Student: The target is a SirA family protein from Azospirillum.

Target sequence: MSDHPLDTKGLQCPLPVLRARKAMKAIAVGDTLTVEATDPGSRKDFPAFCDATGNRLLSVEEVGGVLRFVIERLV

Starting nanobody, numbered sequentially along the chain: QVQLQESGGGLVQPGGSLRLSCAASGSISSIFVMGWYRQAPGKQRELVAAINTTGNTFYADSVKGRFTISRDNAKNTVYLQMNSLKPEDTAVYYCTAHDLAHDYDYWGQGTQVTVSS

Modelled complex:
Amino acid sequence: MSDHPLDTKGLQCPLPVLRARKAMKAIAVGDTLTVEATDPGSRKDFPAFCDATGNRLLSVEEVGGVLRFVIERLV
Amino acid sequence: QVQLQESGGGLVQPGGSLRLSCAASGSISSIFVMGWYRQAPGKQRELVAAINTTGNTFYADSVKGRFTISRDNAKNTVYLQMNSLKPEDTAVYYCTAHDLAHDYDYWGQGTQVTVSS
């Protein structure tokens, strides 16, 4: 299992989830993608992204206006 | 397979309004983002507006306050209300749908919007 960072700070809808879609295809099943985002809509979008794609949201954190999502690729 | 059916384009005078519609049909269960891109002759295609199933929206700076995107989830249809149209809004407008699970993007055939006196 490897962790892969994805920086989407400063990006607005729909770019964070589209970038995450592309990044998920580039990692192995069982790996994690750690997404940083500043778009407030990301708080709802990334759980919905995980549900729609069949992947697992392991954690959500917010520090200093930056949202961090850790997503495990299951499929 | 997703089909996108666009309508509503045409010729309008500056200051006028148009409403574009785009209906999605087919295997749409993982379509998360729908929106509109536009491309004027000789220019790069640009994202105009987008809306997620969560209700999160985006507008290009050049259209903020004039264009409104909305979505009817029951009909899987998005609308772009374009008010206060300017000649620089002249372009082919493409409806798009983004499948997050399968990394596919679907594009409509495009509808011409022409703003001219």
């Amino acid at each position: 299992m490897s962790d892969h960072p994805l920086d989407t700070k400063g990006l607005q809808c729909p770019l964070p989830v589209l970038r995450a879609r592309k990044a998920m295809k580039a990692i192995a099943v069982g790996d994690t993608l750690t997404v940083e985002a500043t778009d407030p809509g990301s708080r709802k979008d990334f759980p919905a992204f995980c549900d729609a794609t069949g992947n697992r949201l392991l954690s959500v954190e917010e520090v200093g206006g930056v949202l961090r999502f850790v997503i495990e690729r299951l499929v | 397979q997703v089909q996108l059916q666009e309508s509503g384009g045409g010729l309008v005078q500056p200051g006028g309004s148009l409403r574009l519609s785009c209906a999605a049909s087919g295997s749409i269960s993982s379509i998360f983002v729908m929106g509109w891109y536009r491309q004027a002759p000789g220019k790069q295609r640009e994202l105009v507006a987008a809306i997620n199933t969560t209700g999160n929206t985006f507008y290009a700076d050049s259209v903020k306050g004039r264009f409104t995107i909305s979505r009817d989830n029951a009909k899987n249809t998005v609308y772009l209300q374009m008010n206060s149209l300017k000649p620089e809004d002249t372009a082919v407008y493409y409806c798009t749908a983004h499948d997050l699970a399968h990394d596919y993007d679907y594009w409509g055939q495009g509808t011409q919007v022409t703003v001219s006196s």

Tutor: Every structure and outcome here is a computed prediction, not an experimental measurement.

Student: How does the binder swap F58Y compare with the starting baseline?

Tutor: It probably matches it. In CDR2, F58 rests against the target's Q12, C13 and P14. Tyrosine keeps the aromatic ring and the contacts with C13 and P14, and its hydroxyl brings no evident gain. The baseline stays.

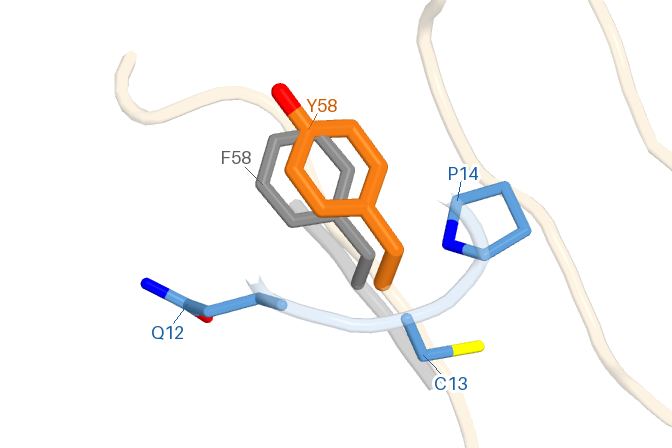
F58Y beside target Q12, C13 and P14, with the old side chain gray, the new one orange and target residues blue. Throughout, dashed lines are the polar contacts of just the one model drawn; the text follows the consensus of the predictions, so the two can differ.

Student: Does binding survive N56F intact?

Tutor: No, it is predicted to weaken. N56, also in CDR2, lies against target C13 and G41 and hydrogen bonds to D39 and D45. With phenylalanine, the binder has no reliable placement. The ring cannot make those bonds and may be too bulky here.

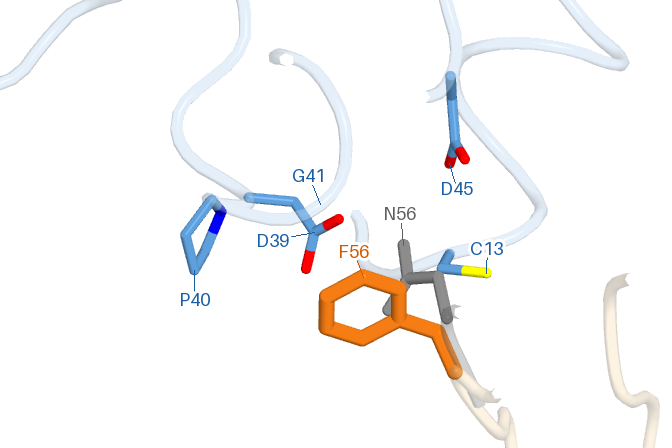
N56F near target C13, D39, G41 and D45.

Student: Is N52Q + N56D + D99T a stronger binder or a weaker one?

Tutor: A weaker one, in the prediction. Binder N52 and N56 both hydrogen bond to target D45, while D99 in CDR3 makes a backbone hydrogen bond with target R21. The variant's position is uncertain. An aspartate at 56 might repel D39 and D45, but the three swaps cannot be separated.

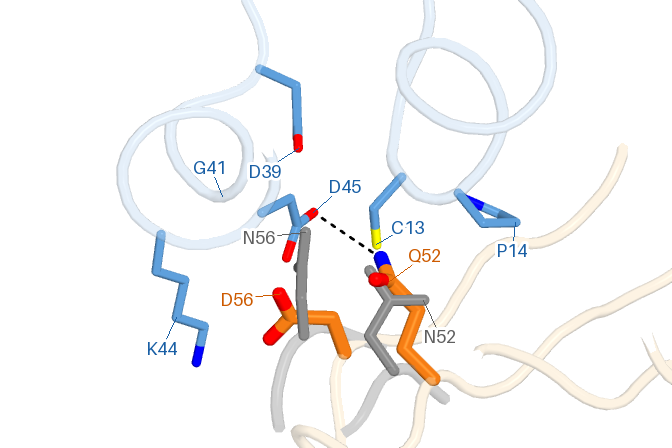
N52Q and N56D near target D39 and D45.

Student: How does S30D + T54R + N56R affect the binder?

Tutor: It probably underperforms the baseline. Binder S30 has no lasting contact, but T54 leans on target K44 and, like N56, bonds to D45. Arginines might seem suited to an acidic patch, yet no convincing complex emerges. Their length may be hard to accommodate.

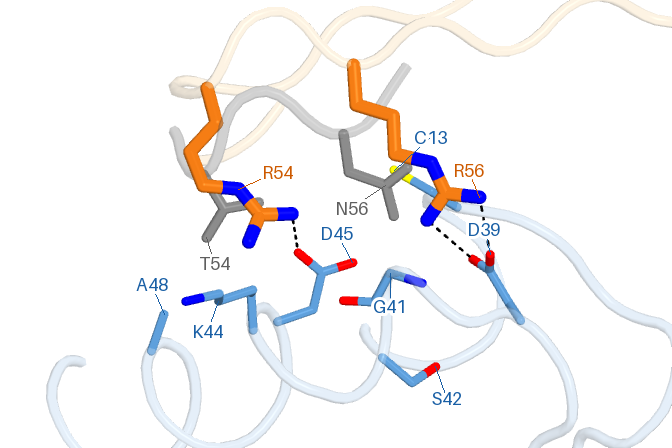
T54R and N56R near target D39, K44 and D45.

Student: Does binding hold up under N52S + F58Y + A101P?

Tutor: Yes, and it is predicted to improve. Serine keeps the bond to target D45 with a shorter side chain, and Y58 lies against Q12 and C13. Where binder A101 only grazes the target's helical A52 and T53, proline nestles against them and may stiffen CDR3. F58Y alone is neutral, which points toward the other swaps or the combination. All three enter the baseline.

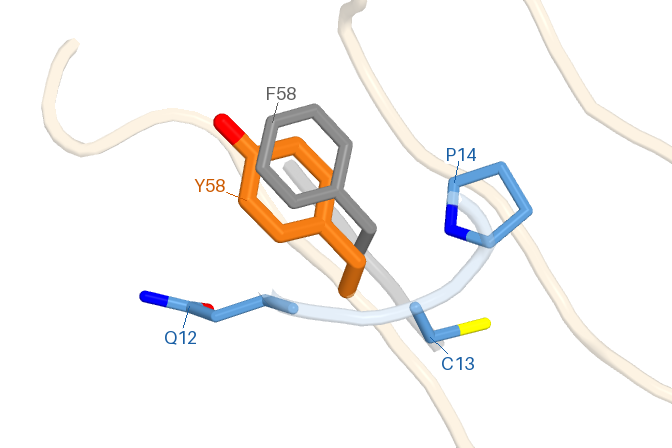
F58Y beside target Q12, C13 and P14.

Student: Stronger or weaker with T54V + N56R + L100P?

Tutor: Much weaker, by prediction, with no dependable binding arrangement. Valine lacks the hydroxyl that T54 offers target D45, and arginine replaces N56, another partner of D45. In CDR3, proline displaces a leucine that rests on target V17, R21 and F49. Any of these could contribute.

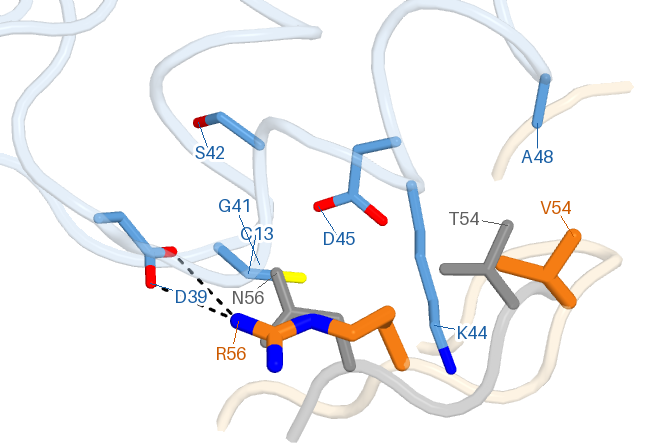
T54V and N56R near target D39, K44 and D45.

Student: How does I28T + N56S + D105S compare with the baseline?

Tutor: It probably falls far short, and its placement is unresolved. Binder I28 has no steady contact, N56 bonds to target D39 and D45, and D105 forms a salt bridge with target R21. Serine cannot supply that charge, a plausible cost, though this trial isolates nothing.

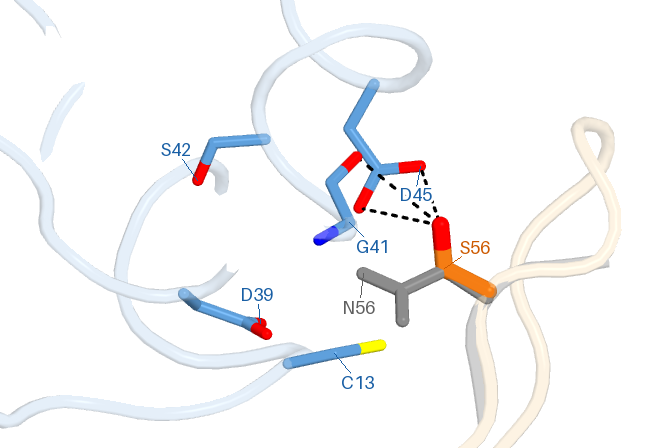
N56S near target C13, D39 and D45.

Student: Does binding come through N56I + P101K + Y104R intact?

Tutor: No, it is expected to weaken. I56 fits against target C13, G41, K44 and D45 but loses asparagine's hydrogen bonds. K101 only brushes target A52 and T53, where proline sits snugly. R104 gains a backbone hydrogen bond with target R21, which Y104 hardly touches. The losses, perhaps with added positive charge near R21, seem to outweigh that gain.

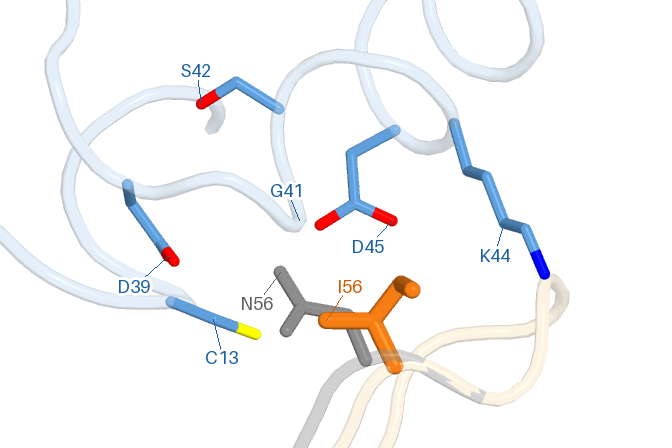
N56I near target C13, G41, K44 and D45.

Student: Does L100I make a stronger binder or a weaker one?

Tutor: A weaker one, as modelled. Isoleucine keeps leucine's contacts with target R21 and F49 but loses V17. The two are equally large and similarly hydrophobic, so shape probably matters: isoleucine branches closer to the backbone.

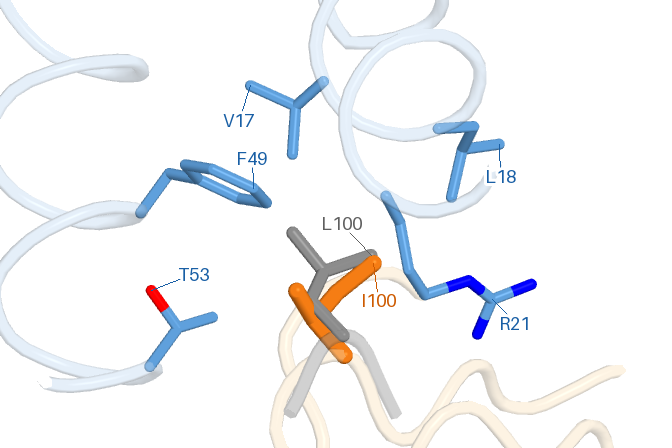
L100I near target V17, R21 and F49.

Student: What does T53I + N56S + Y104D do to the binder?

Tutor: It probably outperforms the baseline. Binder position 53 has no steady contact before or after, and 104 still just grazes target R21. S56 keeps C13 and the bond to D45 while giving up D39 and G41. Binder F32 trades D45 for target A52, P101 loses target T53, and D99 loses its bond with R21. These contacts do not explain the gain, though extra negative charge near R21 may help. Serine at 56 is evidently acceptable in this company, and all three swaps are kept.

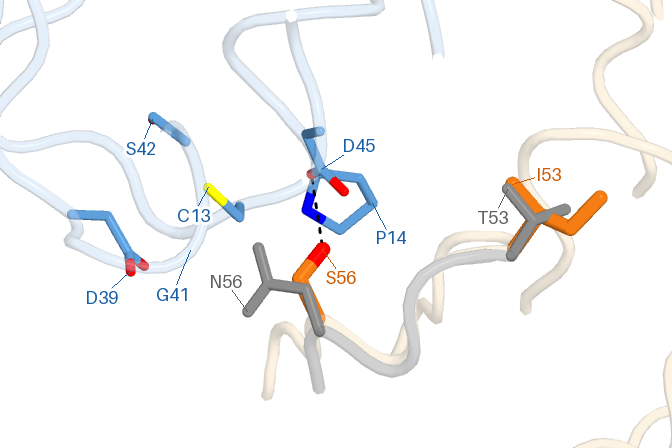
T53I and N56S, with target C13, D39 and D45.

Student: Does binding survive T57E + L100Y + D103Q?

Tutor: No, it is predicted to weaken greatly. Binder position 57 stays marginal, but Y100 abandons target V17, R21 and F49 for M24, T53, N55 and V75. Q103 still touches target K25 but lacks aspartate's salt bridges to R21 and K25. Binder Y58 and Y59 also lose their backbone bonds with target C13 and Q12. The binder appears to shift, perhaps because tyrosine outgrows leucine's site.

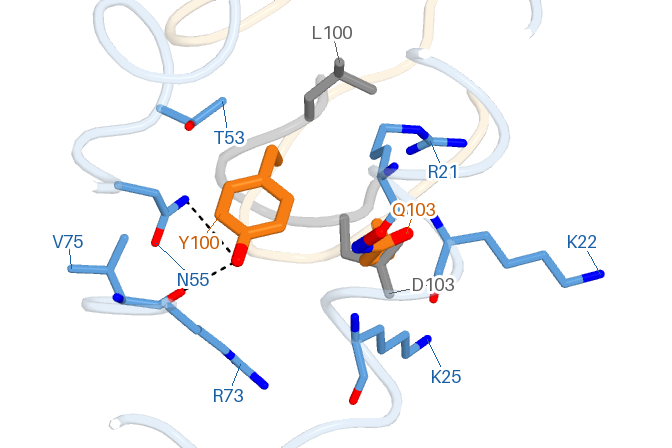
L100Y and D103Q near target R21, K25, T53 and N55, with the old binder laid onto the new pose.

Student: Which describes F32V + D103Y + D105Y, stronger or weaker?

Tutor: Far weaker in the prediction, which finds no trustworthy pose. F32 in CDR1 covers target V17, A48, F49 and A52, a hydrophobic patch that valine would presumably fill less well. The tyrosines also remove both aspartates that pair with target R21, so packing and charge change together.

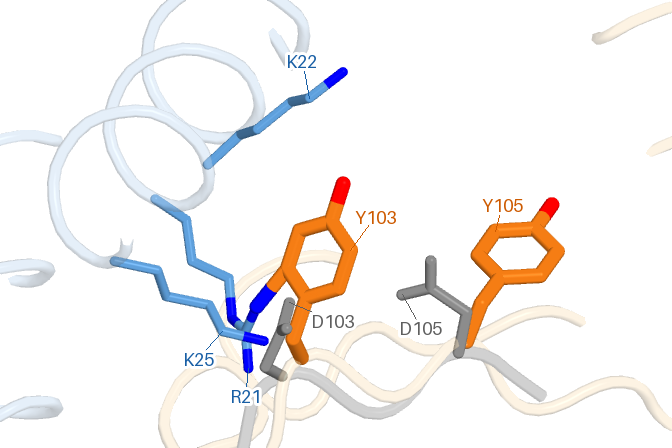
D103Y and D105Y near target R21, K22 and K25.

Student: How does D104E measure up against the baseline?

Tutor: It probably outperforms it by a wide margin. Both residues scarcely touch target R21, so the contacts do not explain this. Glutamate's extra methylene might place the charge better or alter CDR3's shape, but that is conjecture. E104 joins the baseline.

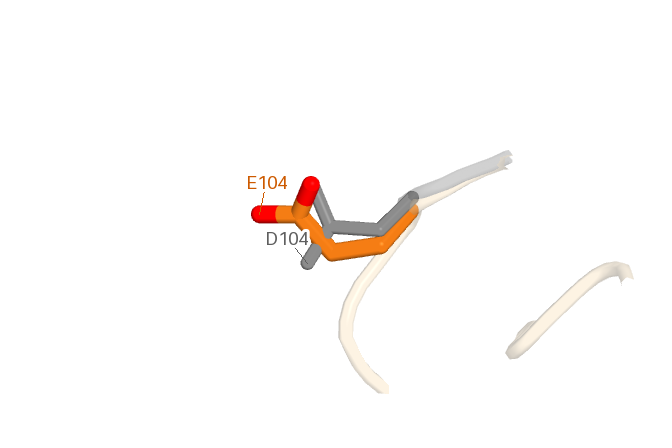
D104E, with no target residue close enough to be drawn.

Student: Does binding stay intact with D103E?

Tutor: No, predicted binding drops sharply. D103 forms salt bridges with both target R21 and K25. Glutamate still lies against both but pairs only with K25. The charge is unchanged, so aspartate's shorter reach seems to be what lets it engage both.

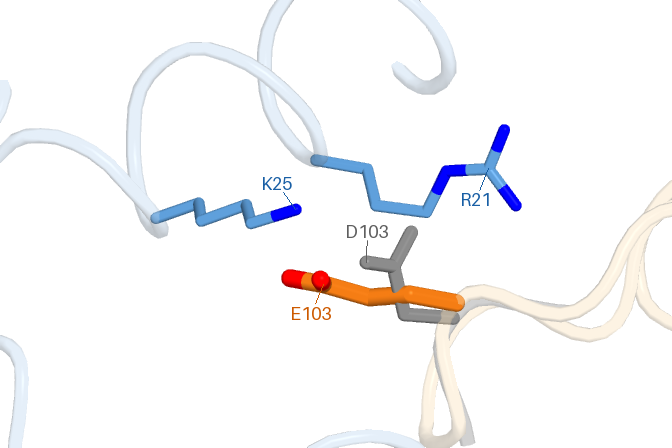
D103E beside target R21 and K25.

Student: Is S56T + T57A + Y58H stronger or weaker?

Tutor: Weaker, as computed. T56 keeps the bond to target D45 and adds one to G41's backbone but leaves C13, while A57 loses an already faint contact. H58 bonds to target Q12, yet lacks tyrosine's packing on L15 and its backbone pairing with C13. Binder Y59 also loses its bond with Q12. The new hydrogen bonds apparently do not repay the disturbed fit along this target loop.

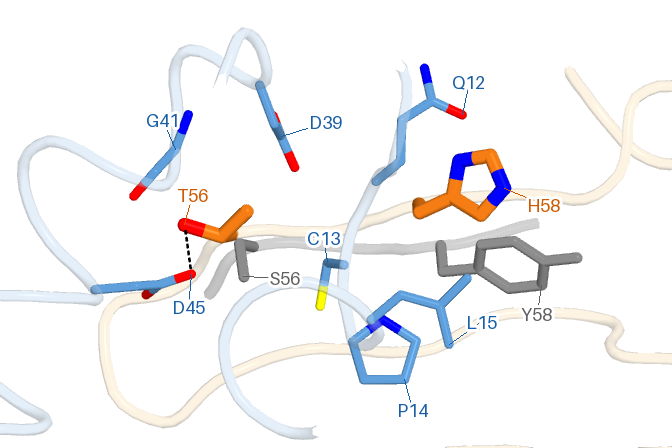
S56T and Y58H near target Q12, C13, L15, G41 and D45.

Student: How does S52N + T57S + P101G affect the binder?

Tutor: It probably does far worse than the baseline. N52 still bonds to target D45 but loses serine's contact with P14, and S57 remains peripheral. Glycine gives up proline's packing on target A52 and may loosen CDR3. Binder F32 also leaves A52, and Y58 loses its backbone bond with C13. This fits the earlier gain with S52 and P101, without telling them apart.

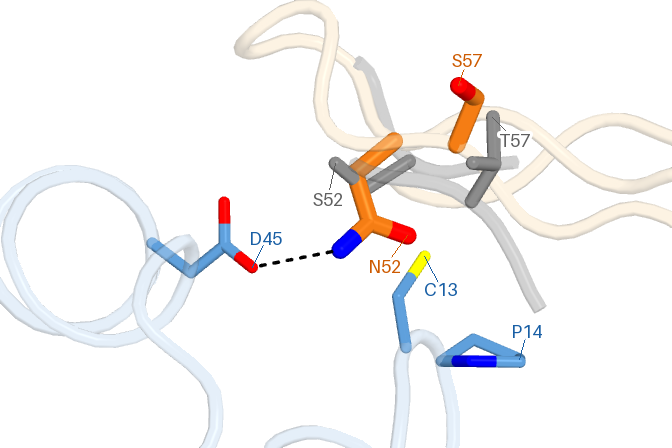
S52N and T57S near target C13, P14 and D45.

Student: Does binding survive Y59I + H98V + D105R?

Tutor: No, it is expected to weaken greatly. I59 loses the backbone bond with target Q12, and V98 touches R21 where histidine rests on L18. R105 turns a salt bridge with R21 into a meeting of positive charges, a likely but unproven culprit. Binder L100 also slips off V17 and R21.

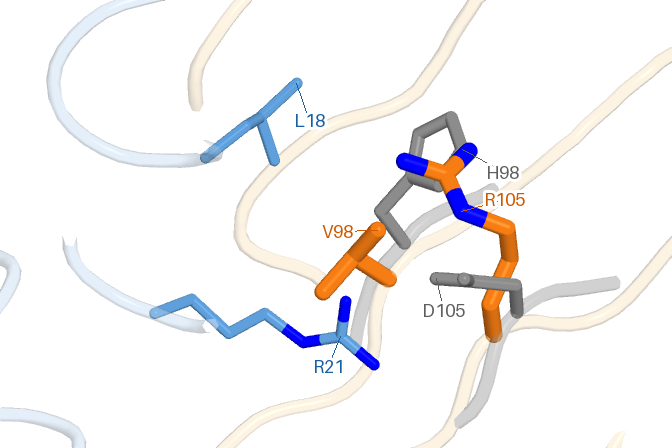
H98V and D105R near target L18 and R21.

Student: Stronger or weaker with F32S + I51H + S56E?

Tutor: Far weaker, by prediction, with no credible placement. Serine removes F32's ring from the target's hydrophobic patch, and glutamate puts a negative charge where S56 bonds to target D45. Binder I51 only skims target P14, though histidine there might disturb the nanobody's own packing. Their separate effects are unknown.

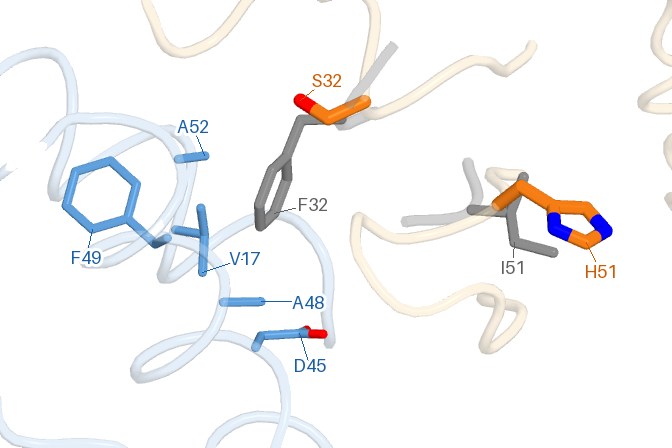
F32S and I51H, with target V17, A48, F49 and A52.

Student: Which design comes out best overall?

Tutor: The one carrying N52S + T53I + N56S + F58Y + A101P + Y104E. It is predicted to bind far better than the start, with a confidently modelled interface.

Its sequence: QVQLQESGGGLVQPGGSLRLSCAASGSISSIFVMGWYRQAPGKQRELVAAISITGSTYYADSVKGRFTISRDNAKNTVYLQMNSLKPEDTAVYYCTAHDLPHDEDYWGQGTQVTVSS

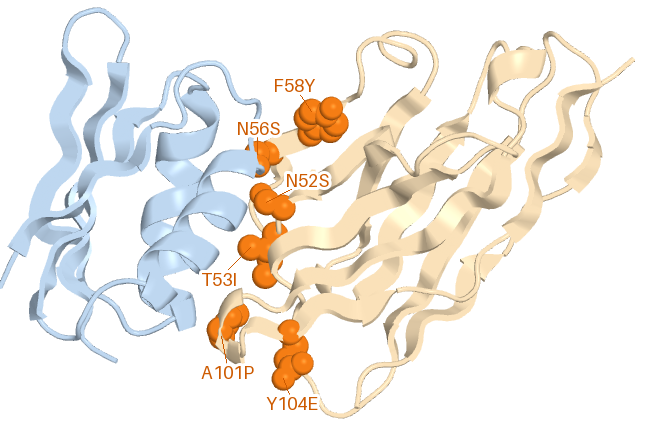
The whole final complex, with the target pale blue, the binder pale orange and side chains that differ from the start as orange spheres.

Student: What does this target want from a binder?

Tutor: The predictions favor hydrophobic cover for the helical surface around target V17, A48, F49 and A52, supplied by binder F32, L100 and P101. Target R21 and K25 favor acidic partners, with aspartate at binder 103 reaching both and D105 pairing with R21. Glutamate is preferred to aspartate at 104, for reasons the contacts leave open.

Around target D45, the favored design uses small hydrogen bond donors, binder S52, T54 and S56. Binder Y58 and Y59 hold the target's Q12 and C13 loop through backbone bonds, while V33 and H98 rest on target L18.

The clearest swaps to avoid are phenylalanine at binder 56, isoleucine at 100 and glutamate at 103, each unfavorable alone. Less certainly, because the swaps come in groups, the predictions disfavor shrinking F32, putting charged side chains at 54 or 56, and removing or reversing the negative charges facing target R21.